# Designing a minibinder against O-acetyl-ADP-ribose deacetylase

The target was O-acetyl-ADP-ribose deacetylase.

Target sequence: MTAITLVQGDITEQTADAIVNAANSSLLGGGGVDGAIHRRGGPAILEECRKLRASVYGGGLPTGRAVATTAGKLNAAHVIHTVGPVWTPGEDRSALLASCYRQSLRIAAELGARTVAFPAISTGIYGWPIADGARIAVRTVREAAAPPVEEVRFVLFDQEAYDAFEAALAEPAKPAKPARH

Starting binder: MYERARELLNEFREQFKEENGPEGDNAEAFNYYLFENLDEYLEFMREKLGDEAFEEWKDKMSRR

Backbone model:
Amino acid sequence: MTAITLVQGDITEQTADAIVNAANSSLLGGGGVDGAIHRRGGPAILEECRKLRASVYGGGLPTGRAVATTAGKLNAAHVIHTVGPVWTPGEDRSALLASCYRQSLRIAAELGARTVAFPAISTGIYGWPIADGARIAVRTVREAAAPPVEEVRFVLFDQEAYDAFEAALAEPAKPAKPARH
Amino acid sequence: MYERARELLNEFREQFKEENGPEGDNAEAFNYYLFENLDEYLEFMREKLGDEAFEEWKDKMSRR
Repeated sequence: MTAITLVQGDITEQTADAIVNAANSSLLGGGGVDGAIHRRGGPAILEECRKLRASVYGGGLPTGRAVATTAGKLNAAHVIHTVGPVWTPGEDRSALLASCYRQSLRIAAELGARTVAFPAISTGIYGWPIADGARIAVRTVREAAAPPVEEVRFVLFDQEAYDAFEAALAEPAKPAKPARH
Repeated sequence: MYERARELLNEFREQFKEENGPEGDNAEAFNYYLFENLDEYLEFMREKLGDEAFEEWKDKMSRR
């Protein structure tokens, strides 16, 4: 059974087997969490990203997909880069956001990770509403987390994000089955 | 502020759609466009929000 935990803090300061990066499709860095990961983790991360862009992801990493690199100087064994959808009114891209979590967990399990730290994907500059993003993240992790992953940690920078994830965790996962007596 | 910023993001997306015809309806293309034109997007946000609200929004959002 995978524990889901919340931390208010900086994801680049976490110790975990895998740290998830809210990347862009270029894989070549950017602002926000992505910029912080590259700055704190050092150049090895970008070097691996460049190799991926020169080979299997020549057209960029598609939205909803994920790929792993070294974590460089971060206190982790791996960084898992995933590209979240930009918020688009009139088009429901929730399945792509869920895919970010699902694909990152699949890769984490393949890597043998026991602890995985996630940011709140798409909820910064990409504009995803924080309450909805939290619901998607929590529901997807509850459904998809499996051994060897023992802890999924959501690392949330500000109080509003933390409160939204806390509220999402308070929602029941599924209706209980009727009692058999 | 978040709701206003999301409205502005959509306005910026509408400009992309207008400039690119049928290709502009592709949400995946806009994902890529936003990153490649991040400075232009941020300047658009500053112009619409005003300097004080923009700096508050950017500081908060860049940390998520």

Binding was never measured: every structure and outcome here is a computed prediction.

## The binder's helical face

The first variant combined Y2S, N10T, E28R and S62N, and against the starting design it was computed to be negative for binding. Binder E28 had made a hydrogen bond to target T63 and a salt bridge with target R93. Arginine kept neither and brought a like charge toward R93, which also lost its hydrogen bond to binder N31. Binder S2 gave up the tyrosine's bond to target E160, so the cost may have been shared. The starting design remained the current lead.

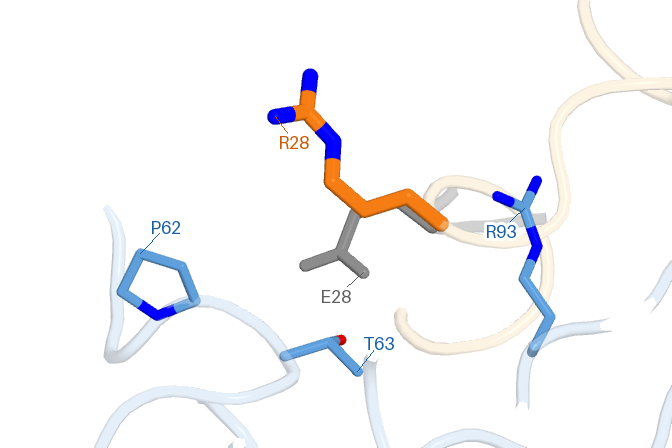
E28R near target P62, T63 and R93, with the old side chain in gray, the new one in orange and target residues in blue. Here and below, any dashes link polar atoms that lie close in one sampled model; a bond that most other predictions lack is treated as absent in the text.

The predicted consequence of F35E was strengthened binding. The phenylalanine had rested against target N24 and S26. Glutamate lay against N24 and S25 and hydrogen-bonded to both the backbone and the side chain of S25. This polar patch probably preferred a partner able to accept hydrogen bonds. The variant became the current lead.

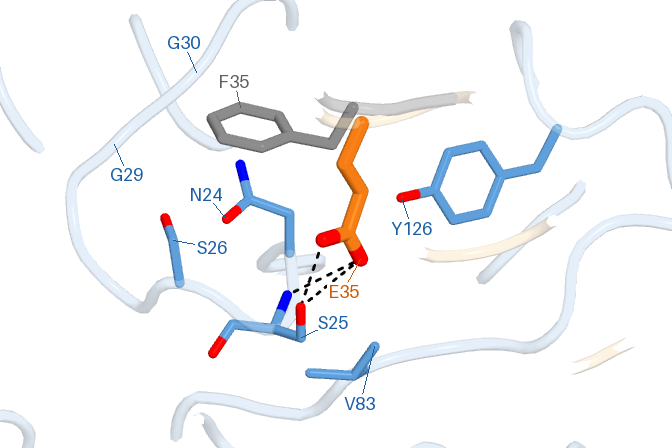
F35E beside target N24, S25 and S26.

Introducing L38F and K60F was predicted to lower binding sharply, and neither was kept. Binder position 38 still touched target I125, and position 60 still touched target D158, while binder Y41 lost its hydrogen bond to the I125 backbone. Trading a positive side chain for an aromatic ring beside an aspartate was plausibly unfavorable, but the contacts did not fully explain so large a drop.

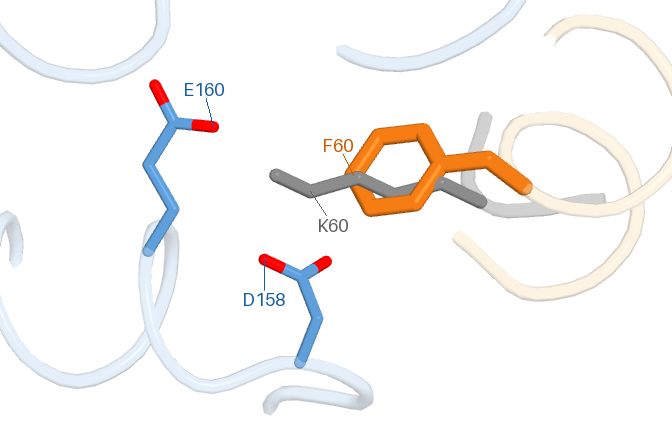
K60F beside target D158 and E160.

## The loop before helix 2 and the C-terminus

In the model, N26S with A27G strengthened the interface. Binder A27 had simply leaned on target R93, whereas the backbone of G27 hydrogen-bonded to target E91 and R93. Binder S26 only grazed E91. Glycine allows backbone angles that other residues disfavor, which may have let the loop settle against the target, though the two mutations were not separated. Both were carried forward.

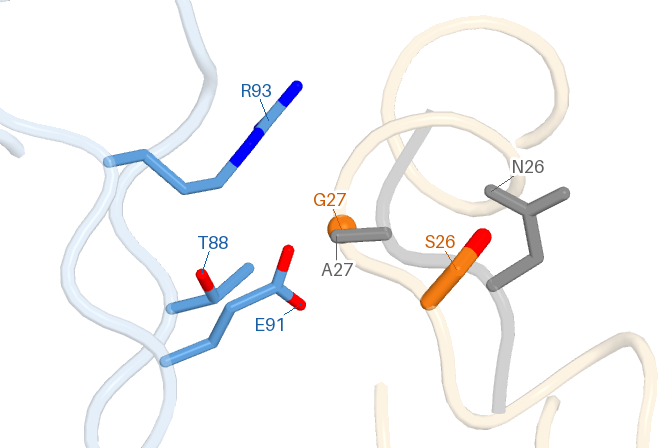
A27G and N26S near target T88, E91 and R93.

With N10Q and R64L, the binder was predicted to hold the target less tightly. Binder R64 had bonded to the backbone of target T123, nestled against T123, G124 and I130, and formed salt bridges with D158 and E160. Leucine exchanged all this for contact with target F157. That loss probably outweighed the new hydrogen bond from binder Q10 to the backbone of target W87. The current lead stood.

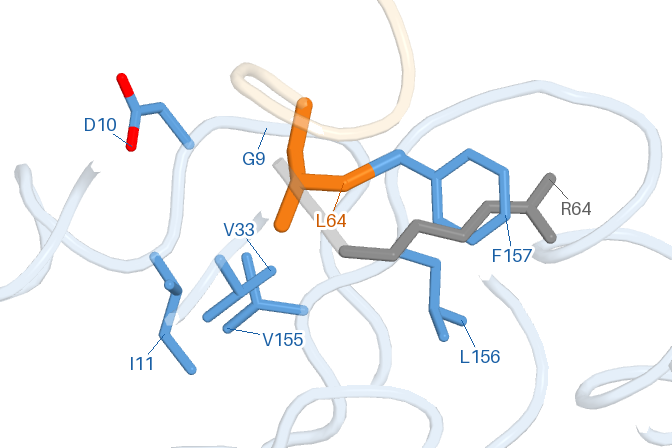
R64L near target D10, V33 and F157, with the old binder laid onto the new pose.

## Helix 2 and its surroundings

Together, R13K, G27A, N31Q and Y32K were roughly neutral for predicted affinity and were not adopted. Binder Q31 kept the asparagine's bonds to target G84, V86 and R93 and added one to T63, while binder K13 stayed against target T88. However, A27 lost the binder loop's backbone bonds, and K32 lost the tyrosine's contact with target S25. Gains and losses may have cancelled.

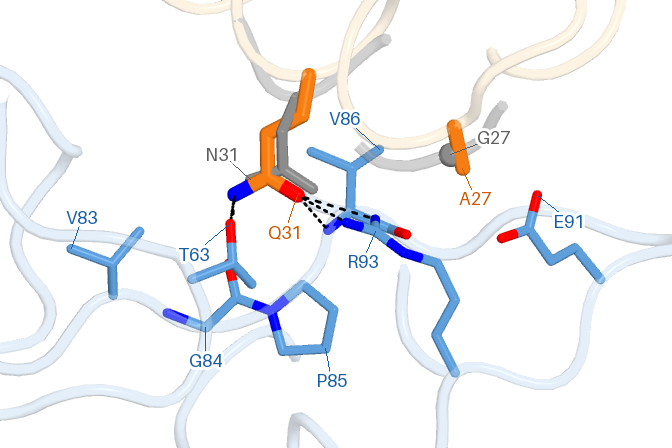
N31Q and G27A with target T63, G84, V86, E91 and R93.

Compared with the current lead, a variant carrying R13S, E28Q, N31Q and R63Y was computed to be negative for binding. Binder Q28 hydrogen-bonded to target T63 and R93, but a neutral amide could not preserve the salt bridge. The short S13 no longer reached target T88, and binder G27 lost its bond to R93. Any of these could have contributed, and the variant was set aside.

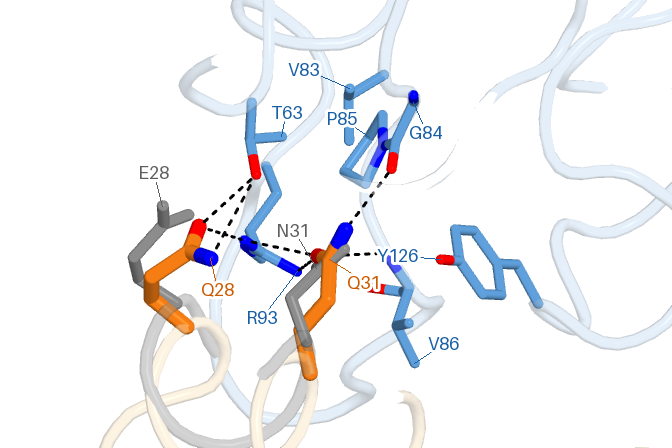
N31Q and E28Q with target T63, G84, V86 and R93.

The modelled consequence of E28A, F30I, E35K and Y41H was greatly weakened binding. The binder could not be placed reliably, so its new contacts were unknown. The original residues had engaged target T63 and R93, V86, the S25 patch and I125. Removing one acid and reversing another's charge may have undone separate anchors at once. None of the mutations was kept.

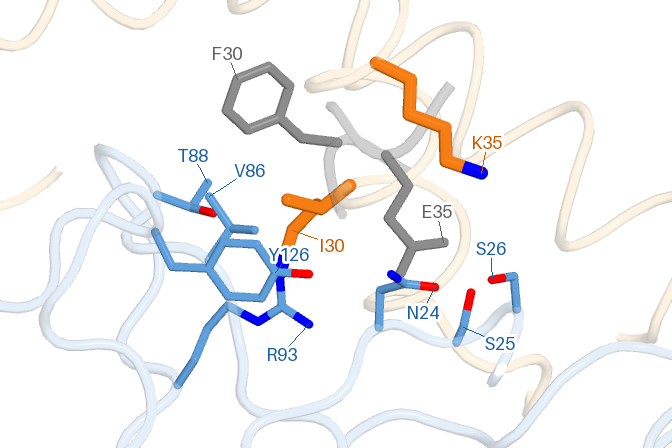
E35K and F30I with target N24, S25, V86 and Y126.

Introducing D25N, L34M, R63D and R64V was expected to lower binding by a wide margin. Binder V64 touched target D10 and F157 in place of the arginine's polar network, and D63 kept only a faint hold on target F157. Binder M34 retained target V86 but lost Y126, and binder S62 lost its backbone bond to target V33. Disruption of the binder's C-terminal end was a likely contributor. The current lead was unchanged.

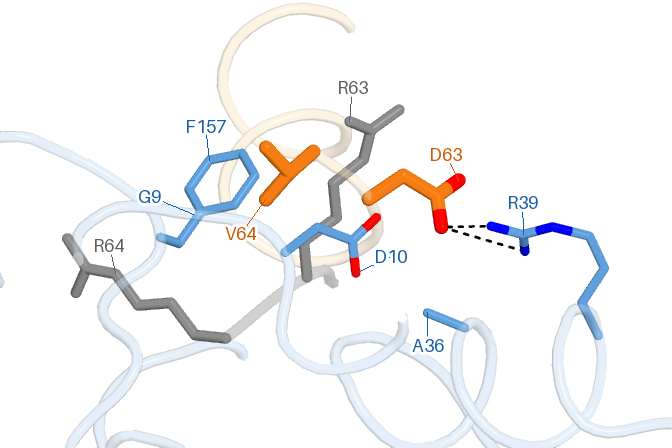
R64V and R63D near target D10, R39 and F157, with the old binder laid onto the new pose.

## The rim and the contacts around target V86

The model left the interface essentially intact with E18R. Neither glutamate nor arginine at this helix 1 position made lasting contact with the target, which probably explained why a charge reversal mattered so little. The mutation was not carried forward.

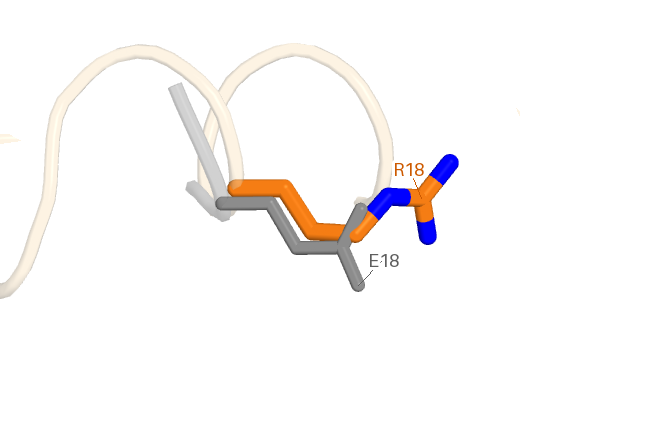
E18R, with no target residue close enough to be drawn.

With N31Q and K58Y, the binder was predicted to bind more tightly. Binder K58 had no stable partner on the target, whereas tyrosine settled against the hydrophobic target I125. Binder Q31 reproduced the asparagine's bonds to target R93 and the backbone of G84 and V86, although binder G27 lost its bond to R93. The new aromatic contact was a plausible source of the gain, but neither mutation was tested alone. Both entered the current lead.

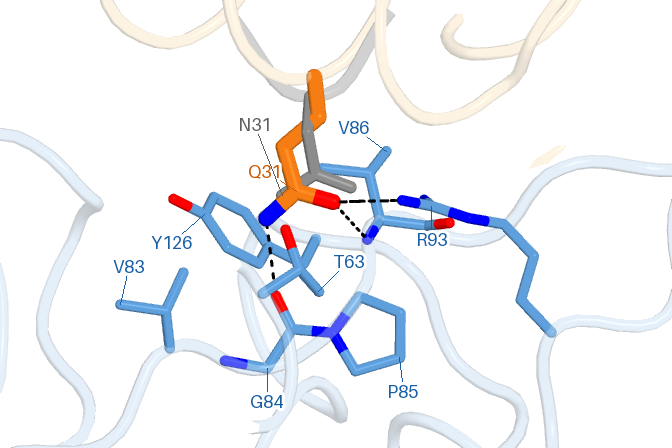
N31Q beside target G84, P85, V86 and R93.

The L34A and R64V pair greatly reduced predicted affinity and was discarded. Binder L34 had lain against target V86 and Y126, and alanine reached neither. Binder V64 still touched target T123 and G124, but without the arginine's hydrogen bond or salt bridges. The binder thus lost hydrophobic contact in one place and charge pairing in another, and both may have mattered.

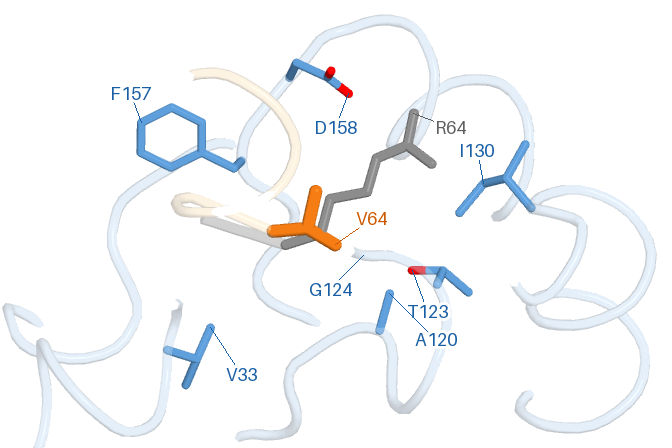
R64V among target T123, G124, I130 and D158.

Against the current lead, R13H, F16W, D25P and M45L together were computed to be positive for binding. Binder H13 kept the contact with target T88, W16 and L45 did not engage the target, and P25 only brushed target E91. The backbone of binder S26 gained a bond to E91, while binder Y41 lost its bond to target I125, which therefore seemed dispensable. Proline may have steadied the loop, but the contacts gave no firm explanation. All four mutations were carried forward.

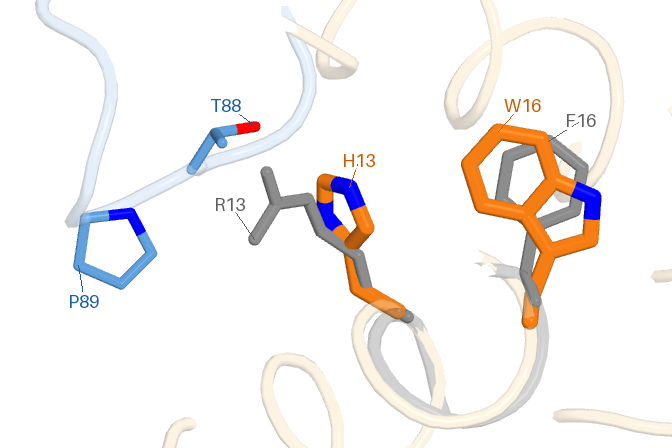
R13H and F16W near target T88 and P89.

## Around target E91 and R93

The predicted consequence of G27N with E28H was weakened binding. Binder N27 hydrogen-bonded to target E91 and touched T88, but binder S26 lost its own bond to E91, and F30 lost contact with target V86. Binder H28 only skimmed target T63 and R93. As in the earlier variants at position 28, losing the acid was a plausible cost. The current lead stayed.

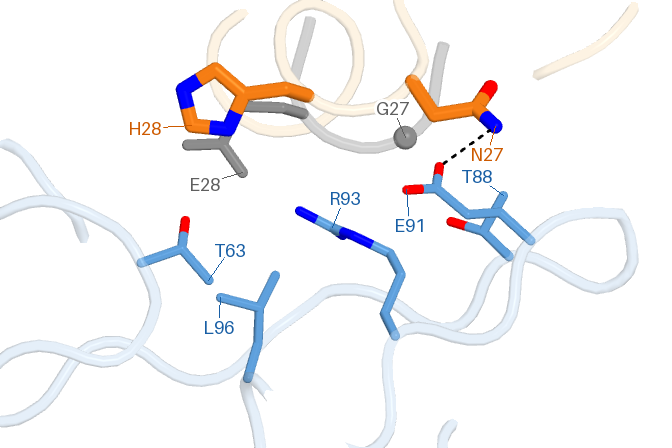
G27N and E28H near target T63, T88, E91 and R93.

Introducing S26N, Q31E, E35M and R64G was predicted to lower binding severely. The binder shifted on the target. Its E31 formed a salt bridge with target R93, while its E28 lost both R93 and T63, suggesting that the two acids competed for the same partners. Binder M35 lacked the hydrogen bonds to target S25, and G64 lost the arginine's network. No single cause could be assigned, and nothing was kept.

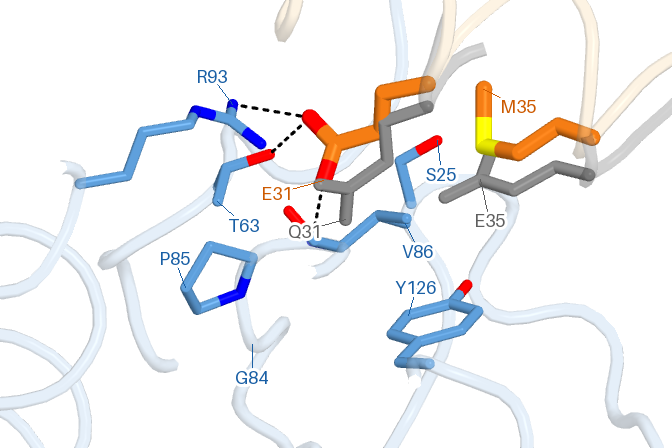
Q31E and E35M with target S25, T63, V86 and R93.

## Helix 3 and the end of the chain

In the model, L38Y with W57F weakened the interface greatly, and the pair was dropped. Both new rings contacted target I125, yet binder K60 lost its contact and salt bridge with target D158. Both variants with an aromatic residue at binder position 38 had now fared much worse, perhaps through crowding, though each also carried another mutation.

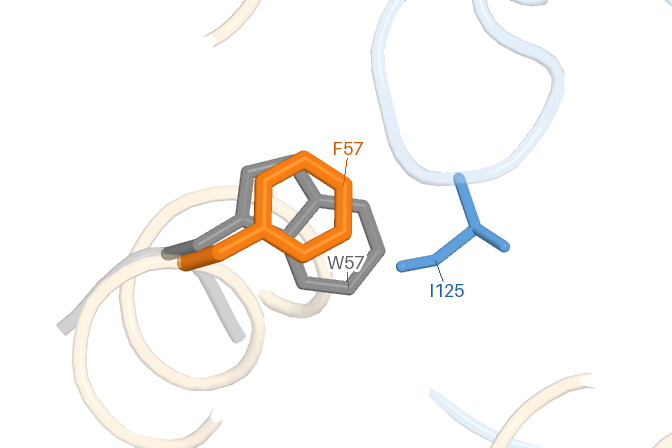
W57F beside target I125.

With S62Q and R63I, the binder was expected to bind far less tightly. Binder S62 had made a backbone-to-backbone hydrogen bond with target V33, whereas Q62 made only glancing contact there. Binder I63 still met target F157, but K60 lost its salt bridges with target D158 and E160. The end of helix 3 may have become less well seated. Neither mutation was adopted.

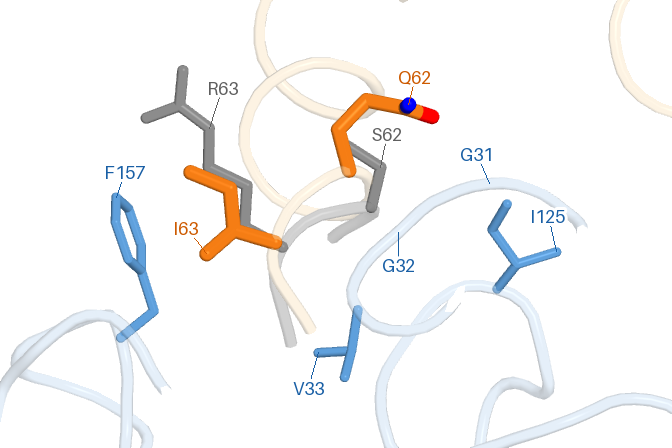
S62Q and R63I near target G32, V33 and F157.

The R64T mutation reduced predicted affinity and was not kept. Threonine only grazed target G32 and V33, leaving behind the arginine's contacts with T123, G124, I130, D158 and E160. Binder Y58 also lost contact with target I125. Because this mutation came alone, it showed that R64 itself mattered to the prediction.

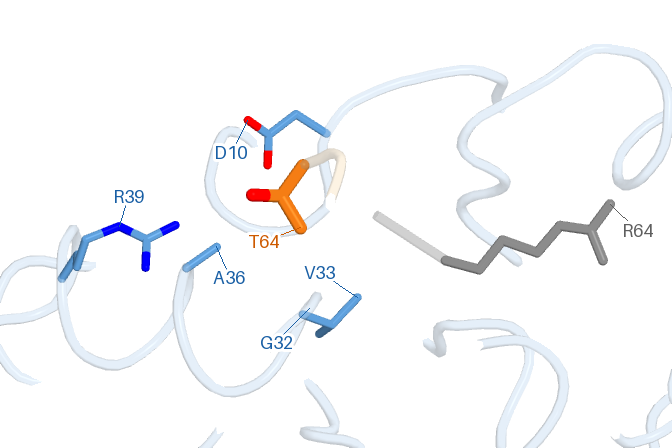
R64T near target D10, G32 and V33, with the old binder laid onto the new pose.

## The whole interface

The best design carried R13H, F16W, D25P, N26S, A27G, N31Q, F35E, M45L and K58Y. It was predicted to bind far better than the start, and its interface was modelled with confidence.

Final binder: MYERARELLNEFHEQWKEENGPEGPSGEAFQYYLEENLDEYLEFLREKLGDEAFEEWYDKMSRR

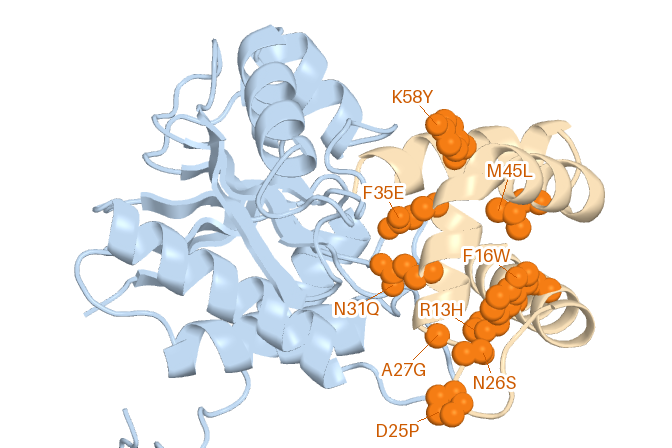
The whole final complex, with the target in pale blue, the binder in pale orange and side chains that differ from the start as orange spheres.

The predictions favored charged anchors spread across the binder. Single mutations supported two of them: glutamate at 35, bonding to target S25, and arginine at 64, linking the target's T123 backbone with D158 and E160. Combined mutations also pointed to glutamate at 28, facing target T63 and R93, and lysine at 60, facing the target's acidic pair.

Between these anchors, the favored binder placed an amide at 31 against the backbone of target G84 and V86, hydrophobic L9, F30 and L34 around V86, and aromatic W57 and Y58 against target I125. Its small residues S26, G27 and S62 bonded through their backbones, the first two to target E91 and the third to target V33.

The predictions argued most directly against replacing binder R64 with a shorter, uncharged residue or leaving phenylalanine at 35. With less certainty, because the mutations came in groups, they also disfavored removing the acid at 28, adding a second acid at 31, shrinking L34, placing an aromatic ring at 38 or 60, and replacing S62 and R63.